User: The target is the phosphotyrosine protein phosphatase I domain-containing protein from a Clostridiales bacterium.

Target sequence: MQGNIKLCFICTGNTCRSFMAERIMKANLKKAGIDFVKVSSRGLNATGEMSAENACKALKSLGYPSTKRKSVALKKFDQKTLYVAMTTAHKNKVAGRVIEMKDLIGREIPDPYGQDLDTYTECAKIIESACKVLTEKLIRIGGEK

Starting binder: MNVAIFPAGKIHEDHPEPIDPNDPKKTSIEVTIKLNNGEIIELYLTEKAFQEIDYIVNVADDEYEDLPPEEAYERLRKAILKAYKKYN

Folding the sequences together gives this model.
Amino acid sequence: MQGNIKLCFICTGNTCRSFMAERIMKANLKKAGIDFVKVSSRGLNATGEMSAENACKALKSLGYPSTKRKSVALKKFDQKTLYVAMTTAHKNKVAGRVIEMKDLIGREIPDPYGQDLDTYTECAKIIESACKVLTEKLIRIGGEK
Amino acid sequence: MNVAIFPAGKIHEDHPEPIDPNDPKKTSIEVTIKLNNGEIIELYLTEKAFQEIDYIVNVADDEYEDLPPEEAYERLRKAILKAYKKYN
Repeated sequence: MQGNIKLCFICTGNTCRSFMAERIMKANLKKAGIDFVKVSSRGLNATGEMSAENACKALKSLGYPSTKRKSVALKKFDQKTLYVAMTTAHKNKVAGRVIEMKDLIGREIPDPYGQDLDTYTECAKIIESACKVLTEKLIRIGGEK
Repeated sequence: MNVAIFPAGKIHEDHPEPIDPNDPKKTSIEVTIKLNNGEIIELYLTEKAFQEIDYIVNVADDEYEDLPPEEAYERLRKAILKAYKKYN
């Protein structure tokens, strides 16, 4: 693979969906031994708020790293980054190379905000399915090295 | 063939659980930060220090994008060390 691949998951706040996606994808890539991919996440309207408690609990229940962190705003579009949008609405706000979760698993990622832990956990499982598809695609790309 | 993506690093959390559940200050999150120049920084962090250092690493590409690489790495190391000393 020539150069590093940069993946950036995006949602509105970067406290729920894109935060969970980043943690799940980093874990998947580590297990797969993939070291040519950099994963990040950003929020279109993030203001530095901490990860949602139910997002952290959902991650923990699925066995992923779950420590809270500060949300980060998407301020600039990097032409070398592939953005992964949770919904078509998010995709439509991104300039550059963007795919959406619907391209991977046939559905948008529902917004769990304000809902119970079971809703966050179901959301995380949907994201997990998308991340497995992404990881499989990256394994094929890396098969030359 | 590596392409340096400067100054970004990766942060990975290996120990999200407290090491000593009876002493919150003995909670340790094992963190590996791999810089784009190949440098590896391994830390054992409190939850608060992790939150601050994760943010510093996560925004580094944006904060240091206009700096020469050596200066950007030095600023990143200094910011990490400062947060480590303050919050850990």

Expert: All structures and binding outcomes here are computed, not measured.

User: Do I5Q and D62E leave the target bound more firmly than the starting design does?

Expert: No, just as firmly in the prediction, so the start remains the working design. The binder's loop residue Ile5 has no steady contact, whereas Gln5 rests against the target's Asn4. In the first helix, Asp62 grazes the target's Arg42, and the longer Glu62 forms a salt bridge with it.

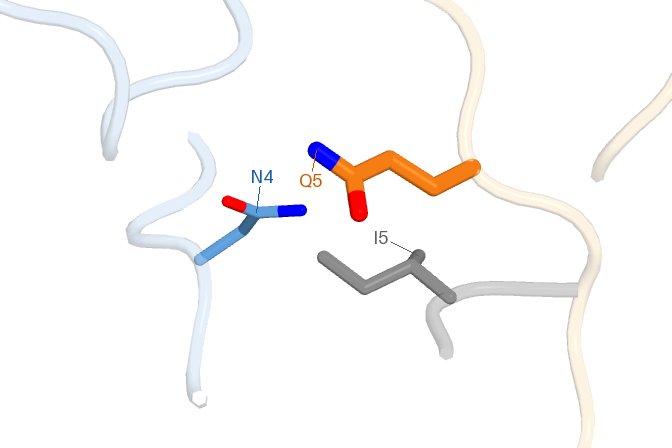
I5Q beside target Asn4, with the old side chain gray, the new one orange and target residues blue. Dashes in these pictures mark polar contacts in a single prediction; the text follows the consensus of the predictions, so the two can differ.

User: How should I5Q alone rank against the working design?

Expert: Below it in predicted binding. The pose shifts, but neither side chain holds a steady contact, leaving the loss unexplained. The comparison suggests that D62E offsets this cost in the double mutant.

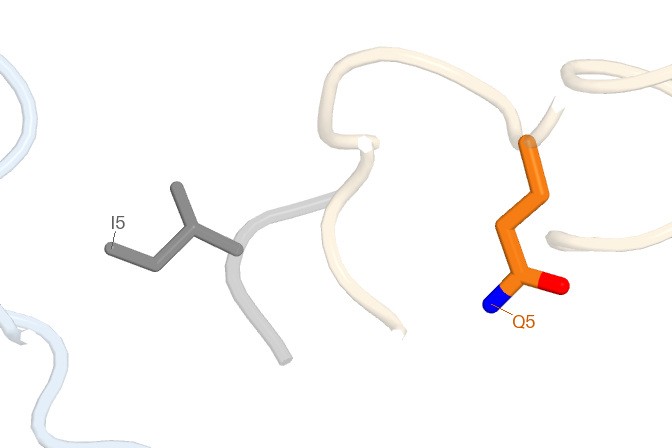
I5Q, with no target residue near enough to draw.

User: Predict the effect of N58D on complex formation.

Expert: It is predicted to be about unaffected. Asn58, in the first helix, hydrogen-bonds to the target's Arg42 and packs against Val72. Asp58 forms salt bridges with Arg42 and Arg69 but approaches the like-charged Glu22. The pose shifts, adding a bridge to target Arg23 while losing contacts with Met50, Lys70 and Val72, so gains and losses may cancel.

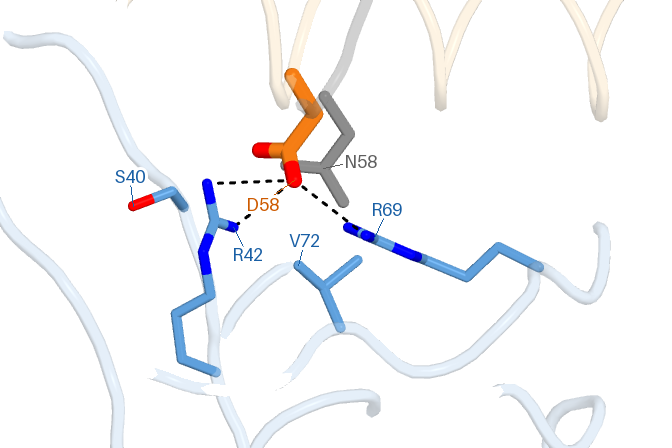
N58D with target Arg42, Arg69 and Val72.

User: Does the binder bind better with E52D?

Expert: No, it is predicted to bind worse. Glu52, in the first helix, forms a salt bridge with the target's Lys70. Aspartate keeps the charge but hardly reaches the lysine, probably because it is one carbon shorter.

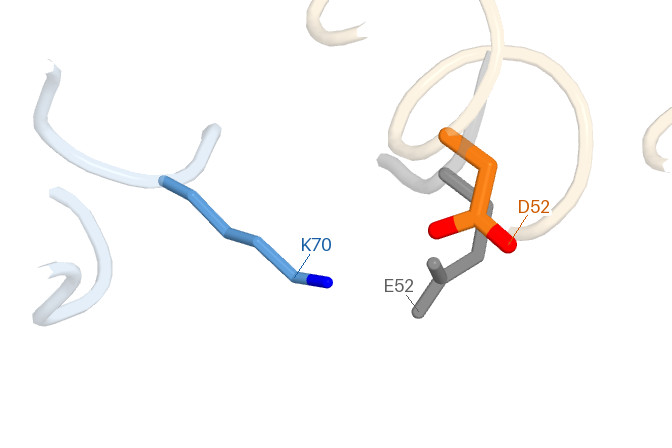
E52D with target Lys70.

User: Is the F50Y, Y55D mutant expected to keep, gain or lose binding?

Expert: It is expected to lose a great deal, and has no reliable pose. In the first helix, Phe50 packs against the target's Thr67, and Tyr55 against Lys70 and Val72. Aspartate would be a poor substitute for that broad ring, though either edit could contribute.

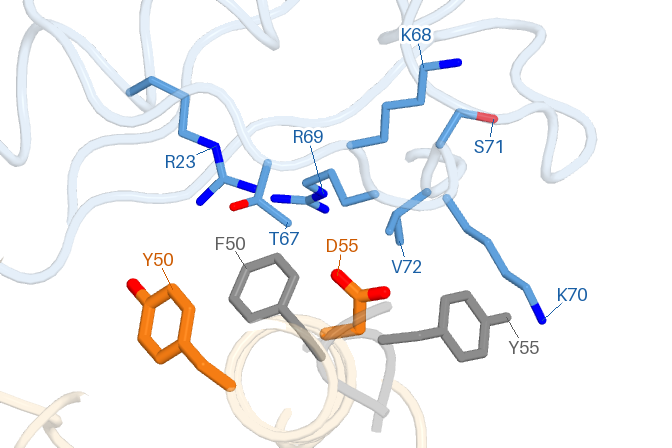
Y55D and F50Y with target Arg23, Thr67, Lys70 and Val72.

User: Do I5A, I29L, E52L and E65Q leave the target bound more firmly?

Expert: No, far less firmly in the prediction, with no dependable pose. Ile29, on the second strand, normally lies against the target's Thr67, while Glu52 and the loop residue Glu65 pair with Lys70 and Lys76. Neutralizing both acids plausibly hurts, but the four edits cannot be separated.

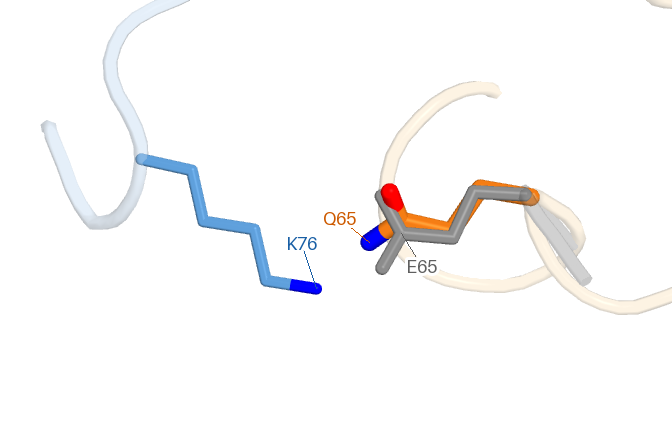
E65Q with target Lys76, overlaid on the earlier pose.

User: Where should the F50N, N58H mutant rank?

Expert: Far below the working design in predicted binding, with its placement uncertain. Asparagine removes the ring that meets the target's Thr67, and the bulkier histidine may not reproduce Asn58's hydrogen bonds to Arg42.

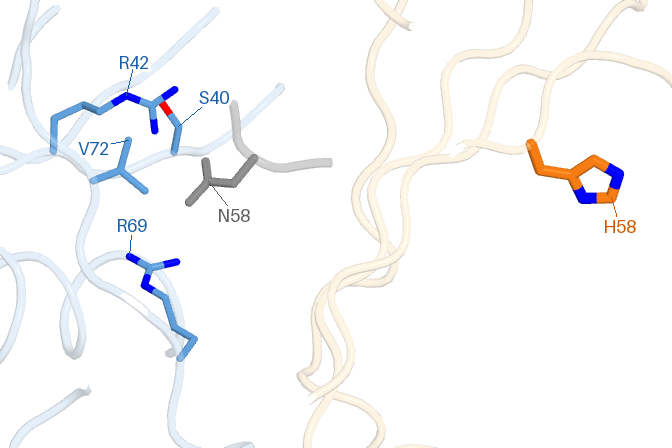
N58H with target Arg42, Arg69 and Val72, overlaid on the earlier pose.

User: What do I5L, A8M, K10R and N36R do to complex formation?

Expert: They are predicted to disfavor it, and no clear pose emerges. Originally, Ala8's backbone hydrogen-bonds to the target's Lys38, and Lys10, on the first strand, bonds to the backbone of Asp35 and Val37. Ile5 and Asn36 have no steady partners. Extra bulk or positive charge may suit this lysine-rich surface poorly.

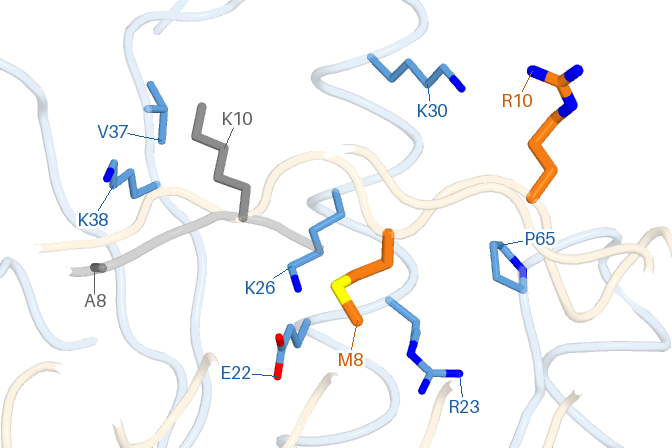
K10R and A8M with target Lys26, Val37 and Lys38, overlaid on the earlier pose.

User: Is binding better with E13D and I29V?

Expert: No, it is predicted to be worse. Glu13, on the first strand, bridges to the target's Arg23, packs against Pro65 and Thr67, and hydrogen-bonds to Thr67. In the shifted pose, Asp13 keeps none of this and Val29 only brushes Thr67. Both replacements seem too short.

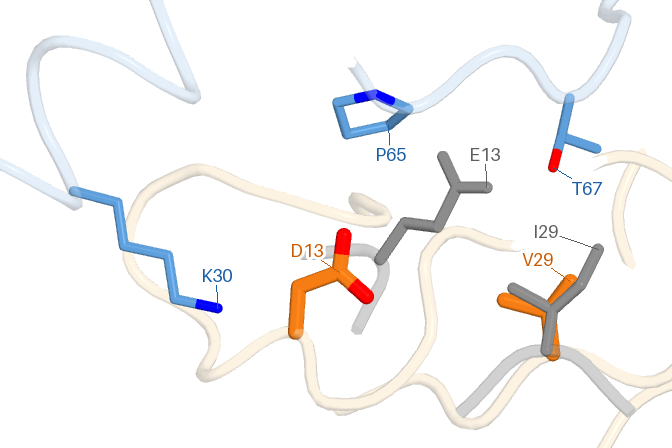
E13D and I29V with target Pro65 and Thr67.

User: Should A8N with E13R keep, gain or lose binding?

Expert: The prediction is a loss, without a trustworthy pose. Arg13 puts a positive charge where Glu13 pairs with the target's Arg23, so repulsion is plausible. A8N might also disturb the backbone bond to Lys38.

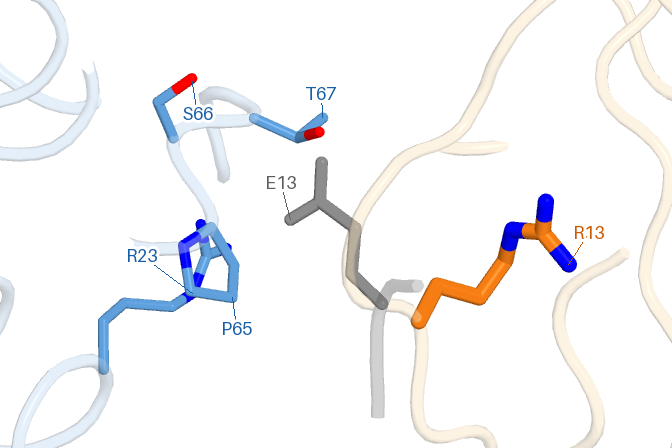
E13R with target Arg23, Pro65 and Thr67.

User: Is the target held more firmly with E17A and E65P?

Expert: No, less firmly in the model. Loop position 17 has no steady contact either way. Pro65 gives up Glu65's salt bridge and merely skims the target's Lys76, which is the likelier cause.

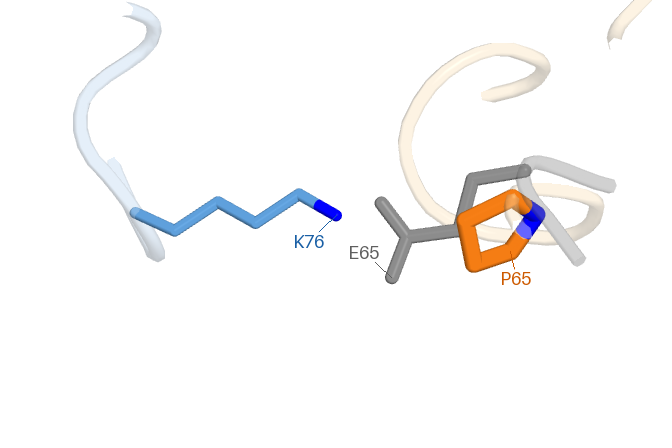
E65P with target Lys76.

User: How does the D14R, F50L mutant rank?

Expert: Far below the working design in predicted binding, with no credible pose. D14R reverses a loop charge that pairs with the target's Lys30, and F50L removes the aromatic ring against Thr67. Either could be costly.

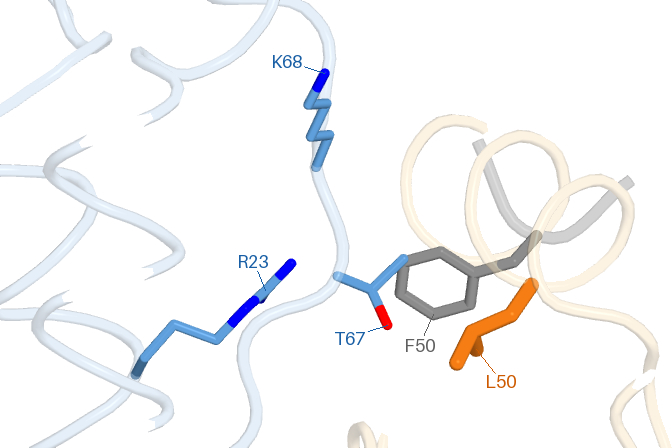
F50L with target Arg23, Thr67 and Lys68.

User: Predict how K10S affects complex formation.

Expert: It is predicted to be favored, and this mutant becomes the working design. Lys10 bonds to the backbone of the target's Asp35 and Val37 and leans on Lys38, while Ser10 has no steady contact here. Those losses do not explain a gain, but removing a positive charge beside Lys38 may relieve repulsion.

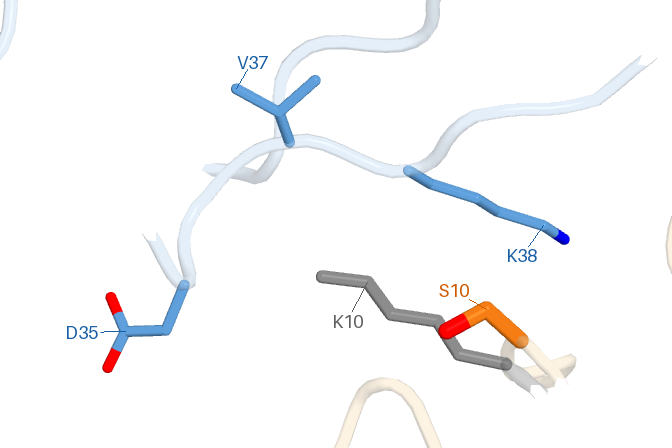
K10S with target Asp35, Val37 and Lys38.

User: Does it bind better with F50Y and D62E added?

Expert: Yes, better in the prediction, and both edits carry forward. Tyr50 keeps the ring against the target's Thr67 and adds a hydrogen bond to Arg23. Glu62 turns a glancing contact with Arg42 into a salt bridge. Neither edit is isolated, but the result points toward Y55D as the trouble in the earlier F50Y mutant.

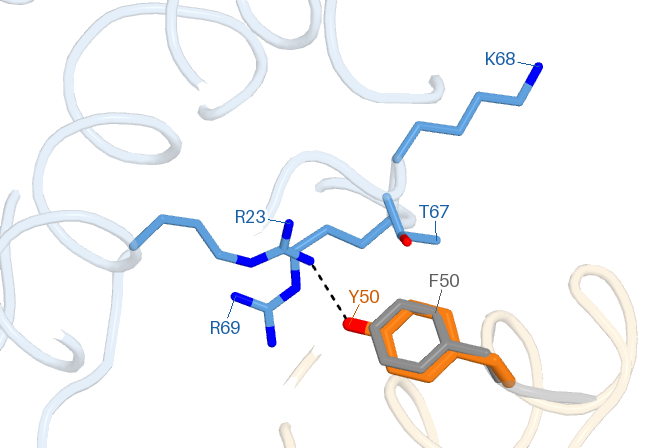
F50Y with target Arg23 and Thr67.

User: Is a mutant with A4R, N36G, Y44I and K82E expected to keep, gain or lose binding?

Expert: It is expected to gain, and all four edits join the working design. No new residue contacts the target steadily, and Asn36's hydrogen bond to the target's Lys38, present in the preceding design, disappears. Elsewhere, binder Ile5 settles against Lys80, Gly9's backbone bonds to Lys38, and Glu13 packs against Arg23. The benefit may therefore be indirect, and no single edit can be credited.

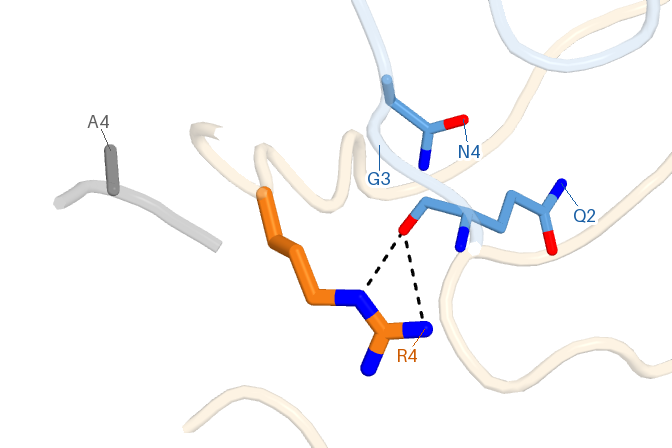
A4R with target Gln2, Gly3 and Asn4.

User: Do H15R and N58D leave the target bound more firmly?

Expert: No, the modelled hold is weaker. The loop residue His15 nestles against the target's Gly63, Tyr64 and Pro65, while Arg15 finds no steady partner. Asp58 again bridges to Arg42 and Arg69 near Glu22, and contacts made by binder Glu13 and Tyr55 drop away. N58D alone was neutral earlier, which casts suspicion on H15R, although the background differs.

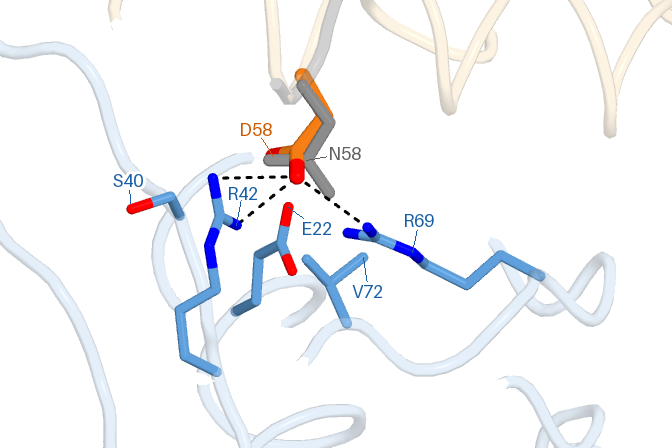
N58D with target Glu22, Arg42 and Arg69.

User: Where does the E47Q, Y50N, Y55F, E62K mutant rank?

Expert: Far below the working design in predicted binding, and its pose is unresolved. All four edits alter the first helix, where Glu47 and Tyr50 meet the target's Thr67, and Tyr55 meets Lys70 and Val72. Losing Tyr50's ring and placing a lysine opposite Arg42 are plausible causes.

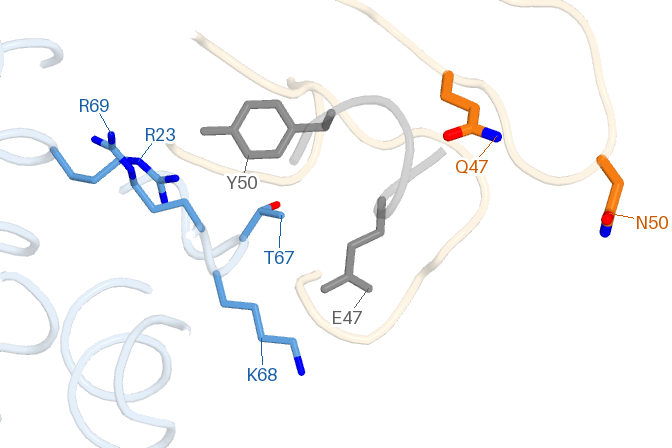
Y50N and E47Q with target Arg23 and Thr67, overlaid on the earlier pose.

User: What is the outcome of F6Q, I29K, Q51M and E65V for complex formation?

Expert: It is predicted to be strongly disfavored. Gln6 loses a faint contact with the target's Asn4, and Lys29 still meets Thr67. Met51 packs against Met50 and Lys68 but lacks Gln51's hydrogen bond to the Lys68 backbone. Val65 loses the bridge to Lys76, and in the shifted pose binder Glu13 loses those to Arg23 and Lys26. These broken charge pairs may explain much of the drop.

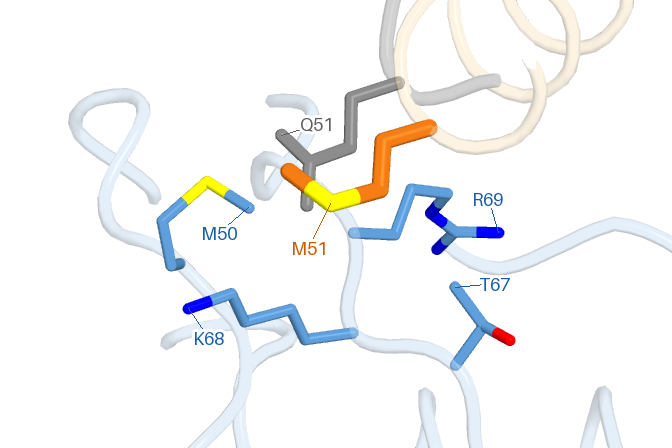
Q51M with target Met50, Thr67 and Lys68.

User: Does the binder bind better with I5Q and N58D?

Expert: No, worse in the prediction. Gln5 loses Ile5's packing against the target's Lys80. Asp58 makes its usual bridges near Glu22, while binder Glu13 trades its Lys26 bridge and Arg23 packing for a hydrogen bond to Thr67. The loss fits the earlier result for I5Q alone, though N58D may contribute.

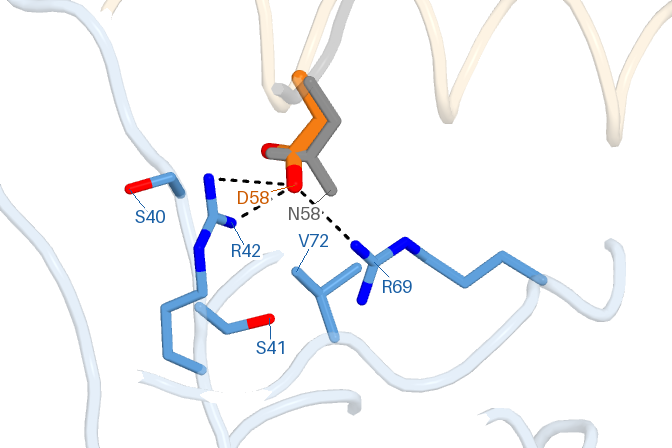
N58D with target Arg42, Arg69 and Val72.

User: Which design is best overall, and what does this target want?

Expert: The best carries A4R, K10S, N36G, Y44I, F50Y, D62E and K82E. It is predicted to bind far better than the start, with a confidently modelled interface.

Final sequence: MNVRIFPAGSIHEDHPEPIDPNDPKKTSIEVTIKLGNGEIIELILTEKAYQEIDYIVNVADEEYEDLPPEEAYERLRKAILEAYKKYN

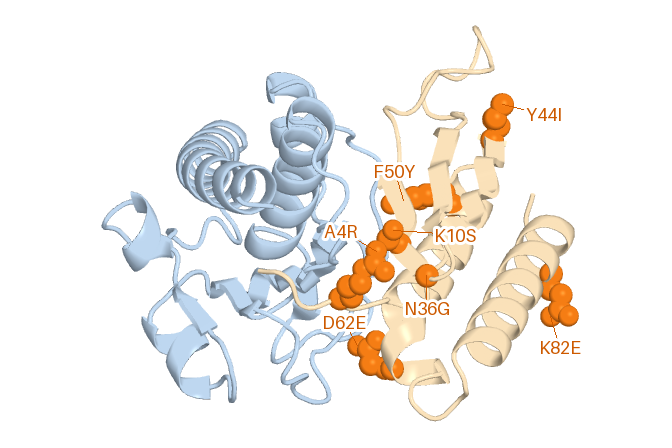
The final complex, with the target pale blue, the binder pale orange and the changed side chains as orange spheres.

The predictions favor acids facing this basic surface: binder Glu13 for the target's Arg23 and Lys26, Asp54 for Arg69, Asp61 for Lys6 and Lys38, Glu62 for Arg42, and Glu65 for Lys76. Reach appears to matter, with glutamate preferred to aspartate at 52 and probably at 13 and 62.

They also favor rings and nonpolar packing: binder Tyr50 and Ile29 on the target's Thr67, Tyr55 and Val59 around Val72, His15 against Gly63 through Pro65, and Ile5 on Lys80. Serine is preferred to lysine at 10, and neutral Asn58 suffices beside Arg42.

They argue against shortening, neutralizing or reversing the paired acids, removing the rings at 50 and 55, and placing glutamine at 5. Most of these preferences come from combined edits, so individual contributions remain uncertain.